Designing a Minibinder for a Paenibacillus DinB Family Protein

The target is a DinB family protein from Paenibacillus: MTQNQIDTLLLDYAALRDQLQQAIAGLSEDQLKWQAAPGVWSATEVLSHLADHHIVVGFRIRDILAGSTAQLPVFNQDEWVSSSRANEGRAQDILAFYGAYLTYNLLLLKRLSPSEWERTGVNFKGETVSVRDVIWGFIKHVHVHIGQIERIASAYVVV

The starting binder is: MSFTQEELARMSADEFEEVLERIVDEAIGSGRAAETEAALYELLEQWAKAARQAAYDGEDEEAVDNILGEVEVAPALRELIERLKRES

Computed backbone of the complex, before any changes:
């Protein structure tokens, strides 16, 4: 990776917390906790999933950098959301954790050399992935879920 | 009617709505509207879980469509259930 590519990836990663804040801005608690049907996530549950996934990504990049040859763990996303009763939480508490964990990860990522960004591990599907791939995929995944939150907000119906 | 996780993961939101419509069409006049309603909500939950898993597995365009479509299937299902009750 070039330094410009690294700097761009870091800026995109660093922006995620504020982008999530913008996605929920002005939503009431009723809107944040609204489930369109049984099994369809609320905006709060989507945020909790993003925080859960952030924990997993933080583990993955650290394990790669530490030289682990073990296959990276599978992530049971639905079971994490349900077993933690995510919709009983507050979106702002979730986002506060998200921002703090993002800062912690960003301190690490800013120290990486270009060659460390290209270090690889094996994901849960047996595919070879670099630190770069993990972070880039994480950013894309957050943007998908921002779109989901926006769709939930637009679909909200006051009876 | 039942589906495997794999079968559900392959269904777009539009294909899934067509499945829901067929189930409603077959149930009209059966005297089992409440049972059918419960089964349809269970099927939506199963499909939503499959869509989220497919999105996570890294299938960008199809995964995005499934994730973005799931919240909109819920009102479509409510309309179908209303029709089931009205015409049964």

All structures and binding effects described here come from computation rather than measurement.

Design 1. Here is what E45A/I67V does to the binder: it raises predicted affinity. A45 only grazes target P38 and G39, where the glutamate rested against G39. The shorter V67 keeps target Q148 but lets go of V144, and binder E59 gains a salt bridge to target K140. Neither mutation can be credited alone, and both pass into the incumbent, the best design so far.

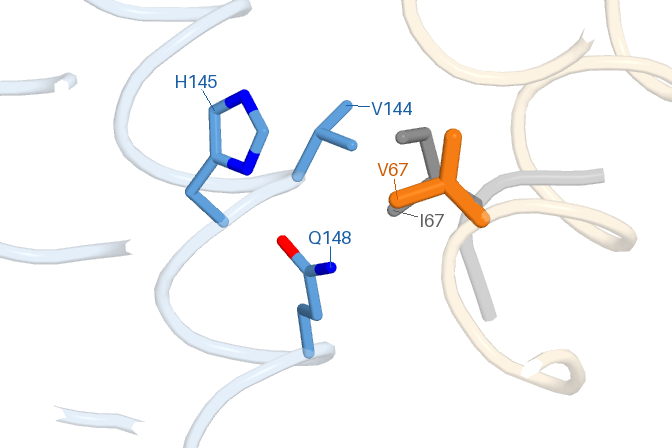
I67V beside target V144, H145 and Q148, with the old side chain gray, the new one orange and target residues blue. Only one of the repeated predictions is pictured each time, with dashes for its possible hydrogen bonds; the description keeps to bonds found in a majority of the models.

Design 2. V67F/R78K may render the binder far less potent than the incumbent, according to the prediction. K78 preserves the hydrogen bond to the backbone of target A36. F67 spreads across target V144, H145 and Q148, but binder L68 loses target G147 and the E59 salt bridge disappears. The ring may crowd this helical surface, although the pair does not isolate it. The incumbent stays.

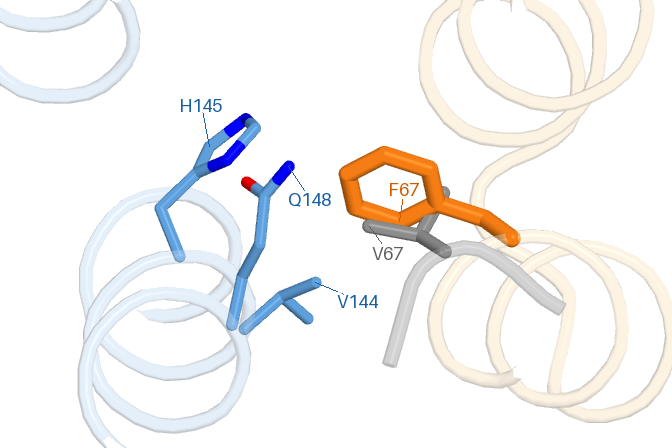
V67F beside target V144, H145 and Q148.

Design 3. Predicted affinity following L68E turns out about the same. The leucine lay against target G147, Q148 and R151, while the glutamate lies against V144 and G147. A large hydrophobic side chain seems unnecessary here, and the incumbent is retained.

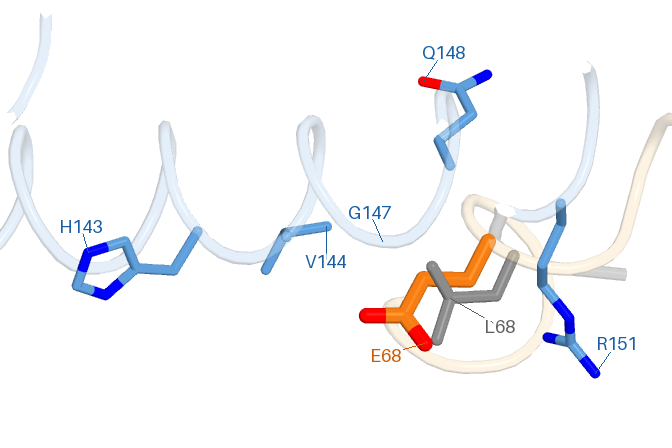
L68E with target H143, V144, G147, Q148 and R151.

Design 4. K49E/R52P sharply lowers predicted affinity, leaving no reliable bound structure. K49 formed a salt bridge with target E79. R52 formed one with D78, lay against W41 and hydrogen-bonded to G39 and Q77. Glutamate probably repels this acidic patch, while proline removes a positive charge and may disrupt the binder's third helix. Both are discarded.

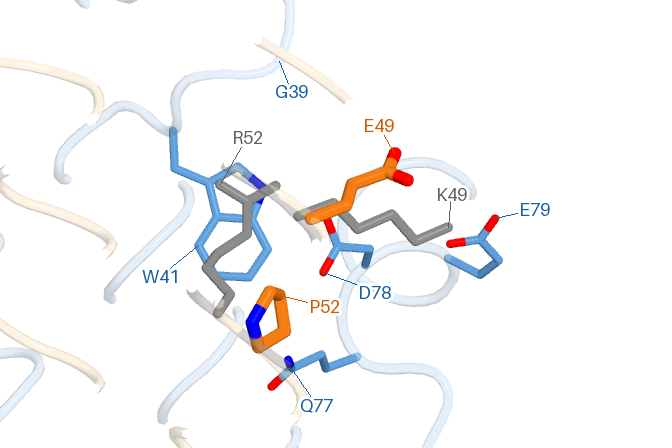
R52P and K49E, laid onto the earlier design's pose, with target G39, W41, Q77, D78 and E79.

Design 5. E70G is expected to make the binder less potent than the incumbent. E70 rested on target V40 and hydrogen-bonded to Q148, whereas glycine makes no lasting contact. Neighboring binder V71 also loses target R151 and A155. The missing side chain and glycine's poor helix propensity could both contribute, and E70 remains.

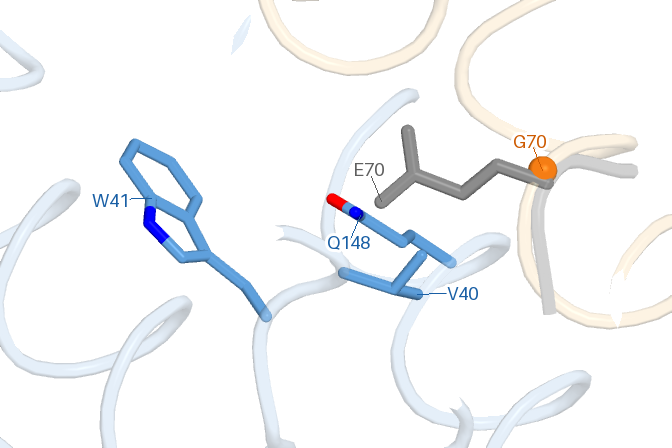
E70G near target V40, W41 and Q148.

Design 6. Modelled affinity following E70Y/R78L turns out much lower, and the binder cannot be placed reliably. Tyrosine may be too bulky for the space E70 fills beside target V40 and Q148, and leucine cannot supply R78's side-chain hydrogen bond to target A36. Their separate effects are unresolved, and neither is kept.

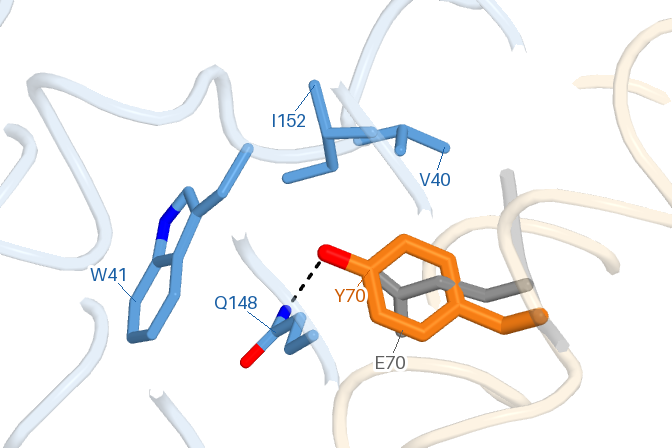
E70Y among target V40, W41, Q148 and I152.

Design 7. K49R leaves predicted affinity essentially unchanged. Arginine, like lysine, lies against target D78 and forms a salt bridge with E79, suggesting that either long, positive side chain suits this patch. The incumbent keeps K49.

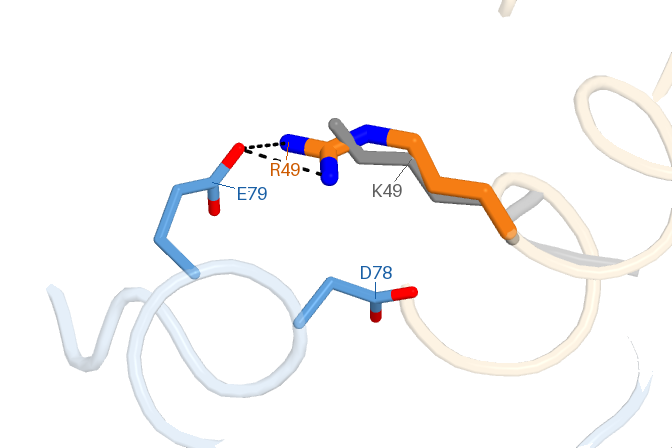
K49R beside target D78 and E79.

Design 8. V67W is predicted to make the binder far less potent than the incumbent. Tryptophan extends from target Q148 to V144 and H145, but binder L68 loses target G147, binder V71 loses target W34, and the E59 salt bridge breaks. This single mutation echoes design 2 and suggests that a large ring at 67 displaces its neighbors. V67 stays.

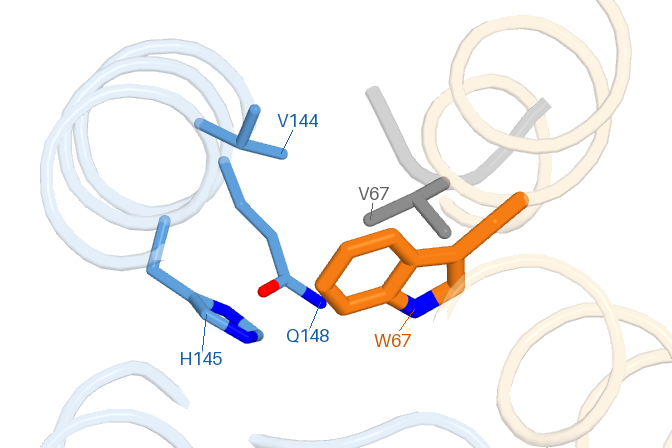
V67W against target V144, H145 and Q148.

Design 9. Computed affinity following L44M/A48E turns out far lower, with no dependable bound arrangement. L44 sat against target V40, and A48 just brushed G39. A charged glutamate may not fit so near the target's loop, or flexible methionine may replace leucine poorly. The incumbent stands.

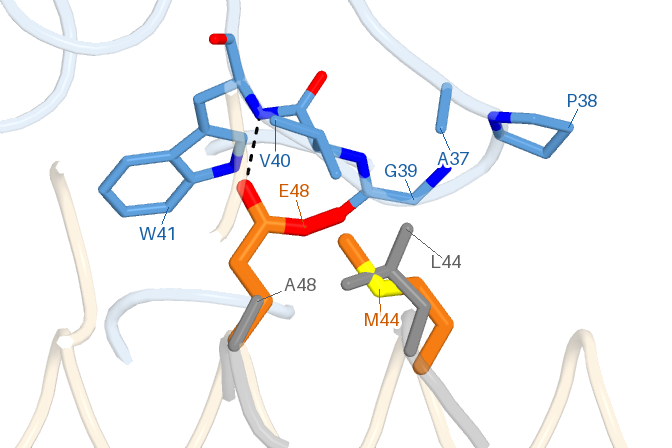
A48E and L44M along target A37, P38, G39, V40 and W41.

Design 10. Here is what P75L does to the binder: it raises predicted affinity. Proline had no persistent target contact, whereas leucine reaches target W34 and A155, extending the hydrophobic patch that binder V71 touches. Removing proline may also steady the fourth helix. Although binder Y56 slips off target H53, this becomes the incumbent.

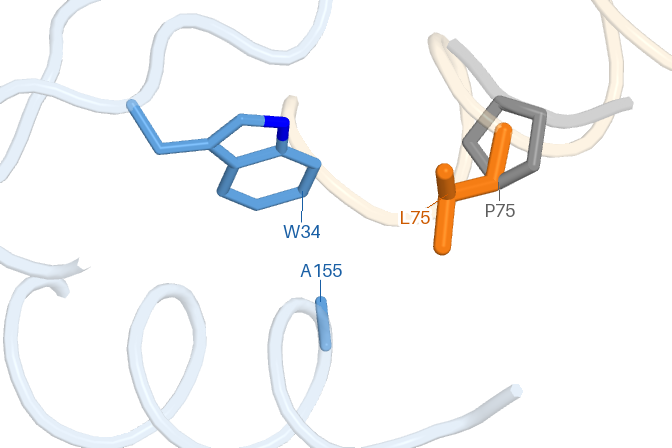
P75L beside target W34 and A155.

Design 11. Y41E/V64A/L68E/E70T is expected to make the binder more potent than the incumbent. E41 keeps target P38 but releases A37, A64 stays on V144, E68 trades Q148 for V144, and T70 holds V40. Elsewhere, binder Y56 regains target H53, binder V67 reaches V144, and binder E72 settles against R151. L68E alone made little difference earlier, and the gain cannot be assigned to any one mutation. All four are carried forward.

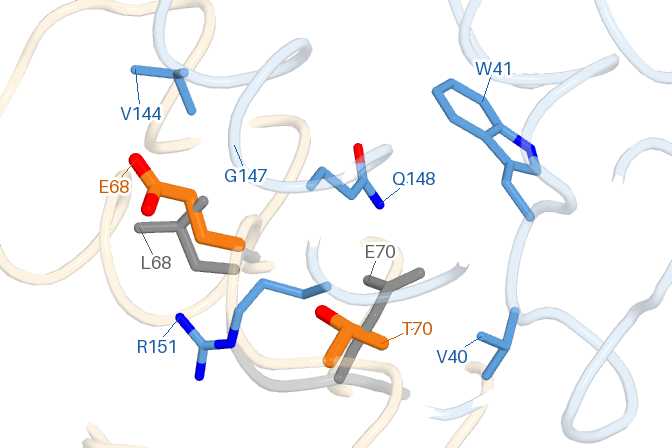
L68E and E70T with target V40, W41, V144, G147, Q148 and R151.

Design 12. Predicted affinity following Q53K/R78E turns out roughly unchanged. Binder residue 53 only skims target Q77 in either form. E78 gives up arginine's contact and hydrogen bond with target A36, so that bond appears dispensable here, unless K53 compensates. The incumbent is retained.

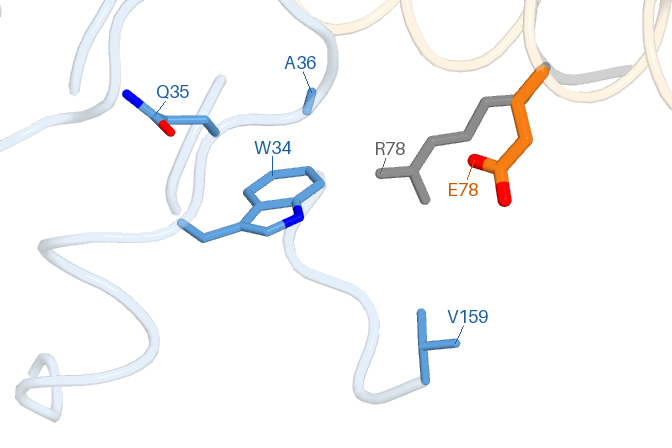
R78E near target W34, Q35, A36 and V159.

Design 13. A64Q keeps modelled affinity about level. Glutamine touches target V144 just as alanine does, and its extra length and amide find no new partner. A64 remains.

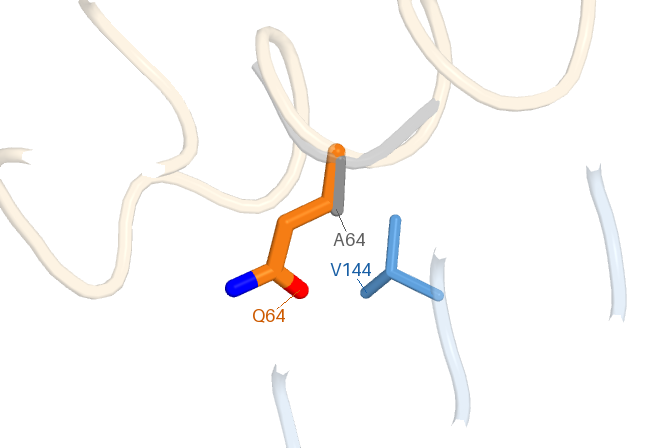
A64Q beside target V144.

Design 14. E41V is predicted to leave the binder about as potent as the incumbent. Both side chains rest on target P38, so the negative charge seems to matter little. E41 is kept.

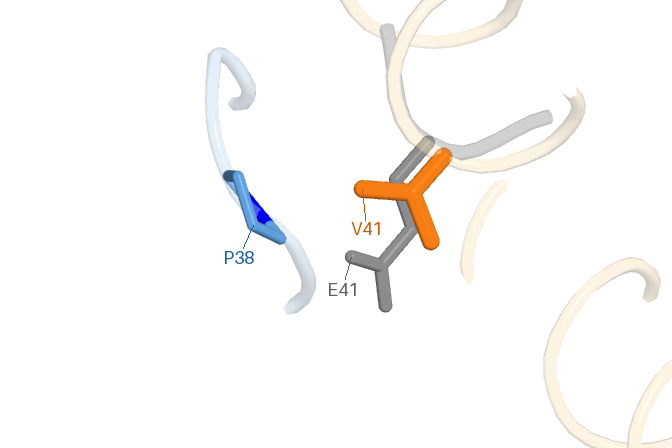
E41V beside target P38.

Design 15. Computed affinity following L44A/Q53M/Y56H/L75G turns out much lower. A44 no longer reaches target V40, G75 abandons W34 and A155, and M53 still only grazes Q77. H56 retains target F75, Q77 and F124 but loses tyrosine's contact with H53 and hydrogen bond to R60. Losses at several sites probably add up, and the incumbent stays.

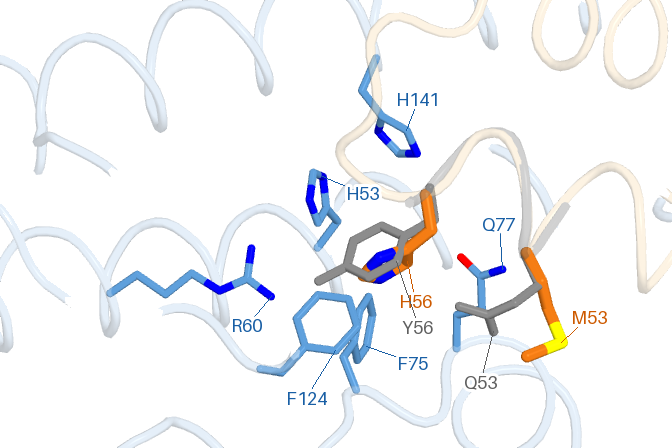
Y56H and Q53M with target H53, R60, F75, Q77, F124 and H141.

Design 16. L44F/R52I/Y56K/E68V greatly lowers predicted affinity, and no trustworthy complex emerges. Isoleucine cannot reproduce R52's salt bridge to target D78, and lysine lacks the ring that Y56 sets among target H53, F75 and F124. F44 and V68 also alter side chains that met target V40 and V144, respectively, so no single cause is established. None is adopted.

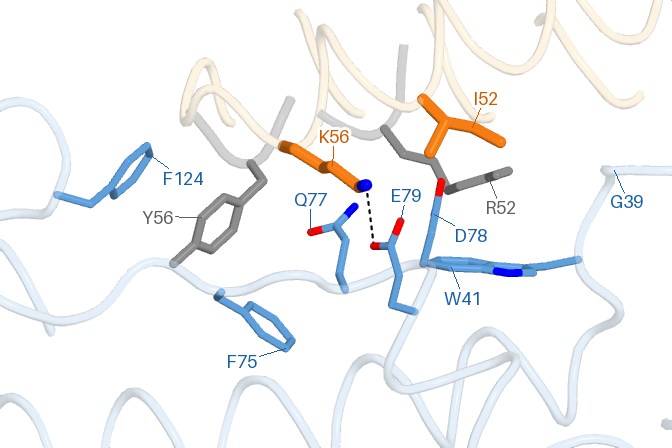
Y56K and R52I with target G39, W41, F75, Q77, D78, E79 and F124.

Design 17. E41I is expected to leave the binder about as potent as the incumbent. Isoleucine meets target P38, as glutamate and valine do, suggesting that added hydrophobic bulk gains little here. E41 stays.

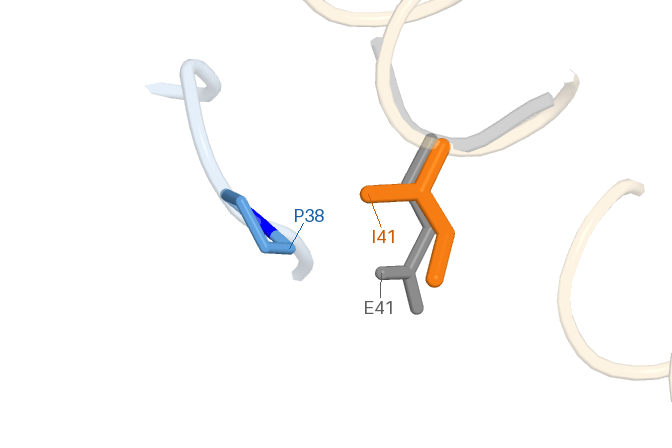
E41I beside target P38.

The best design overall is design 11, which carries Y41E/E45A/V64A/I67V/L68E/E70T/P75L and is predicted to bind far better than the starting binder, with a confidently modelled interface.

Its sequence is: MSFTQEELARMSADEFEEVLERIVDEAIGSGRAAETEAALEELLAQWAKAARQAAYDGEDEEAADNVEGTVEVALALRELIERLKRES

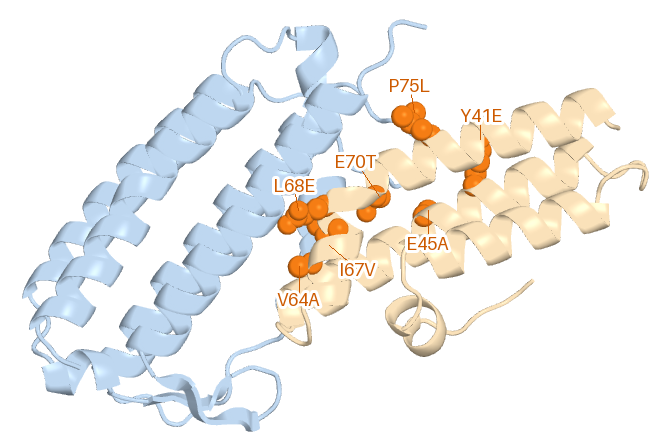
The final complex, with the target pale blue, the binder pale orange and side chains that differ from the start as orange spheres.

On the binder's third helix, the predictions favor lysine or arginine at 49 and arginine at 52, facing the target's acidic D78 and E79. They favor tyrosine at 56, among target H53, R60, F75 and F124, along with leucine at 44 against target V40 and alanine at 48 beside G39. Apart from K49R, these positions change only in combinations, so their individual importance is inferred.

On the fourth helix, the predictions favor leucine at 75 alongside V71, covering target W34 and A155. Position 67 suits a compact aliphatic side chain such as valine, and 70 accepts threonine or glutamate against target V40. Binder positions 41, 64 and 68 tolerate the swaps tested singly, and 53 and 78 appear permissive as a pair. The predictions argue against aromatic rings at 67, glycine at 70 and, less certainly, tyrosine at 70, glutamate at 48 or 49, and the loss of R52 or Y56.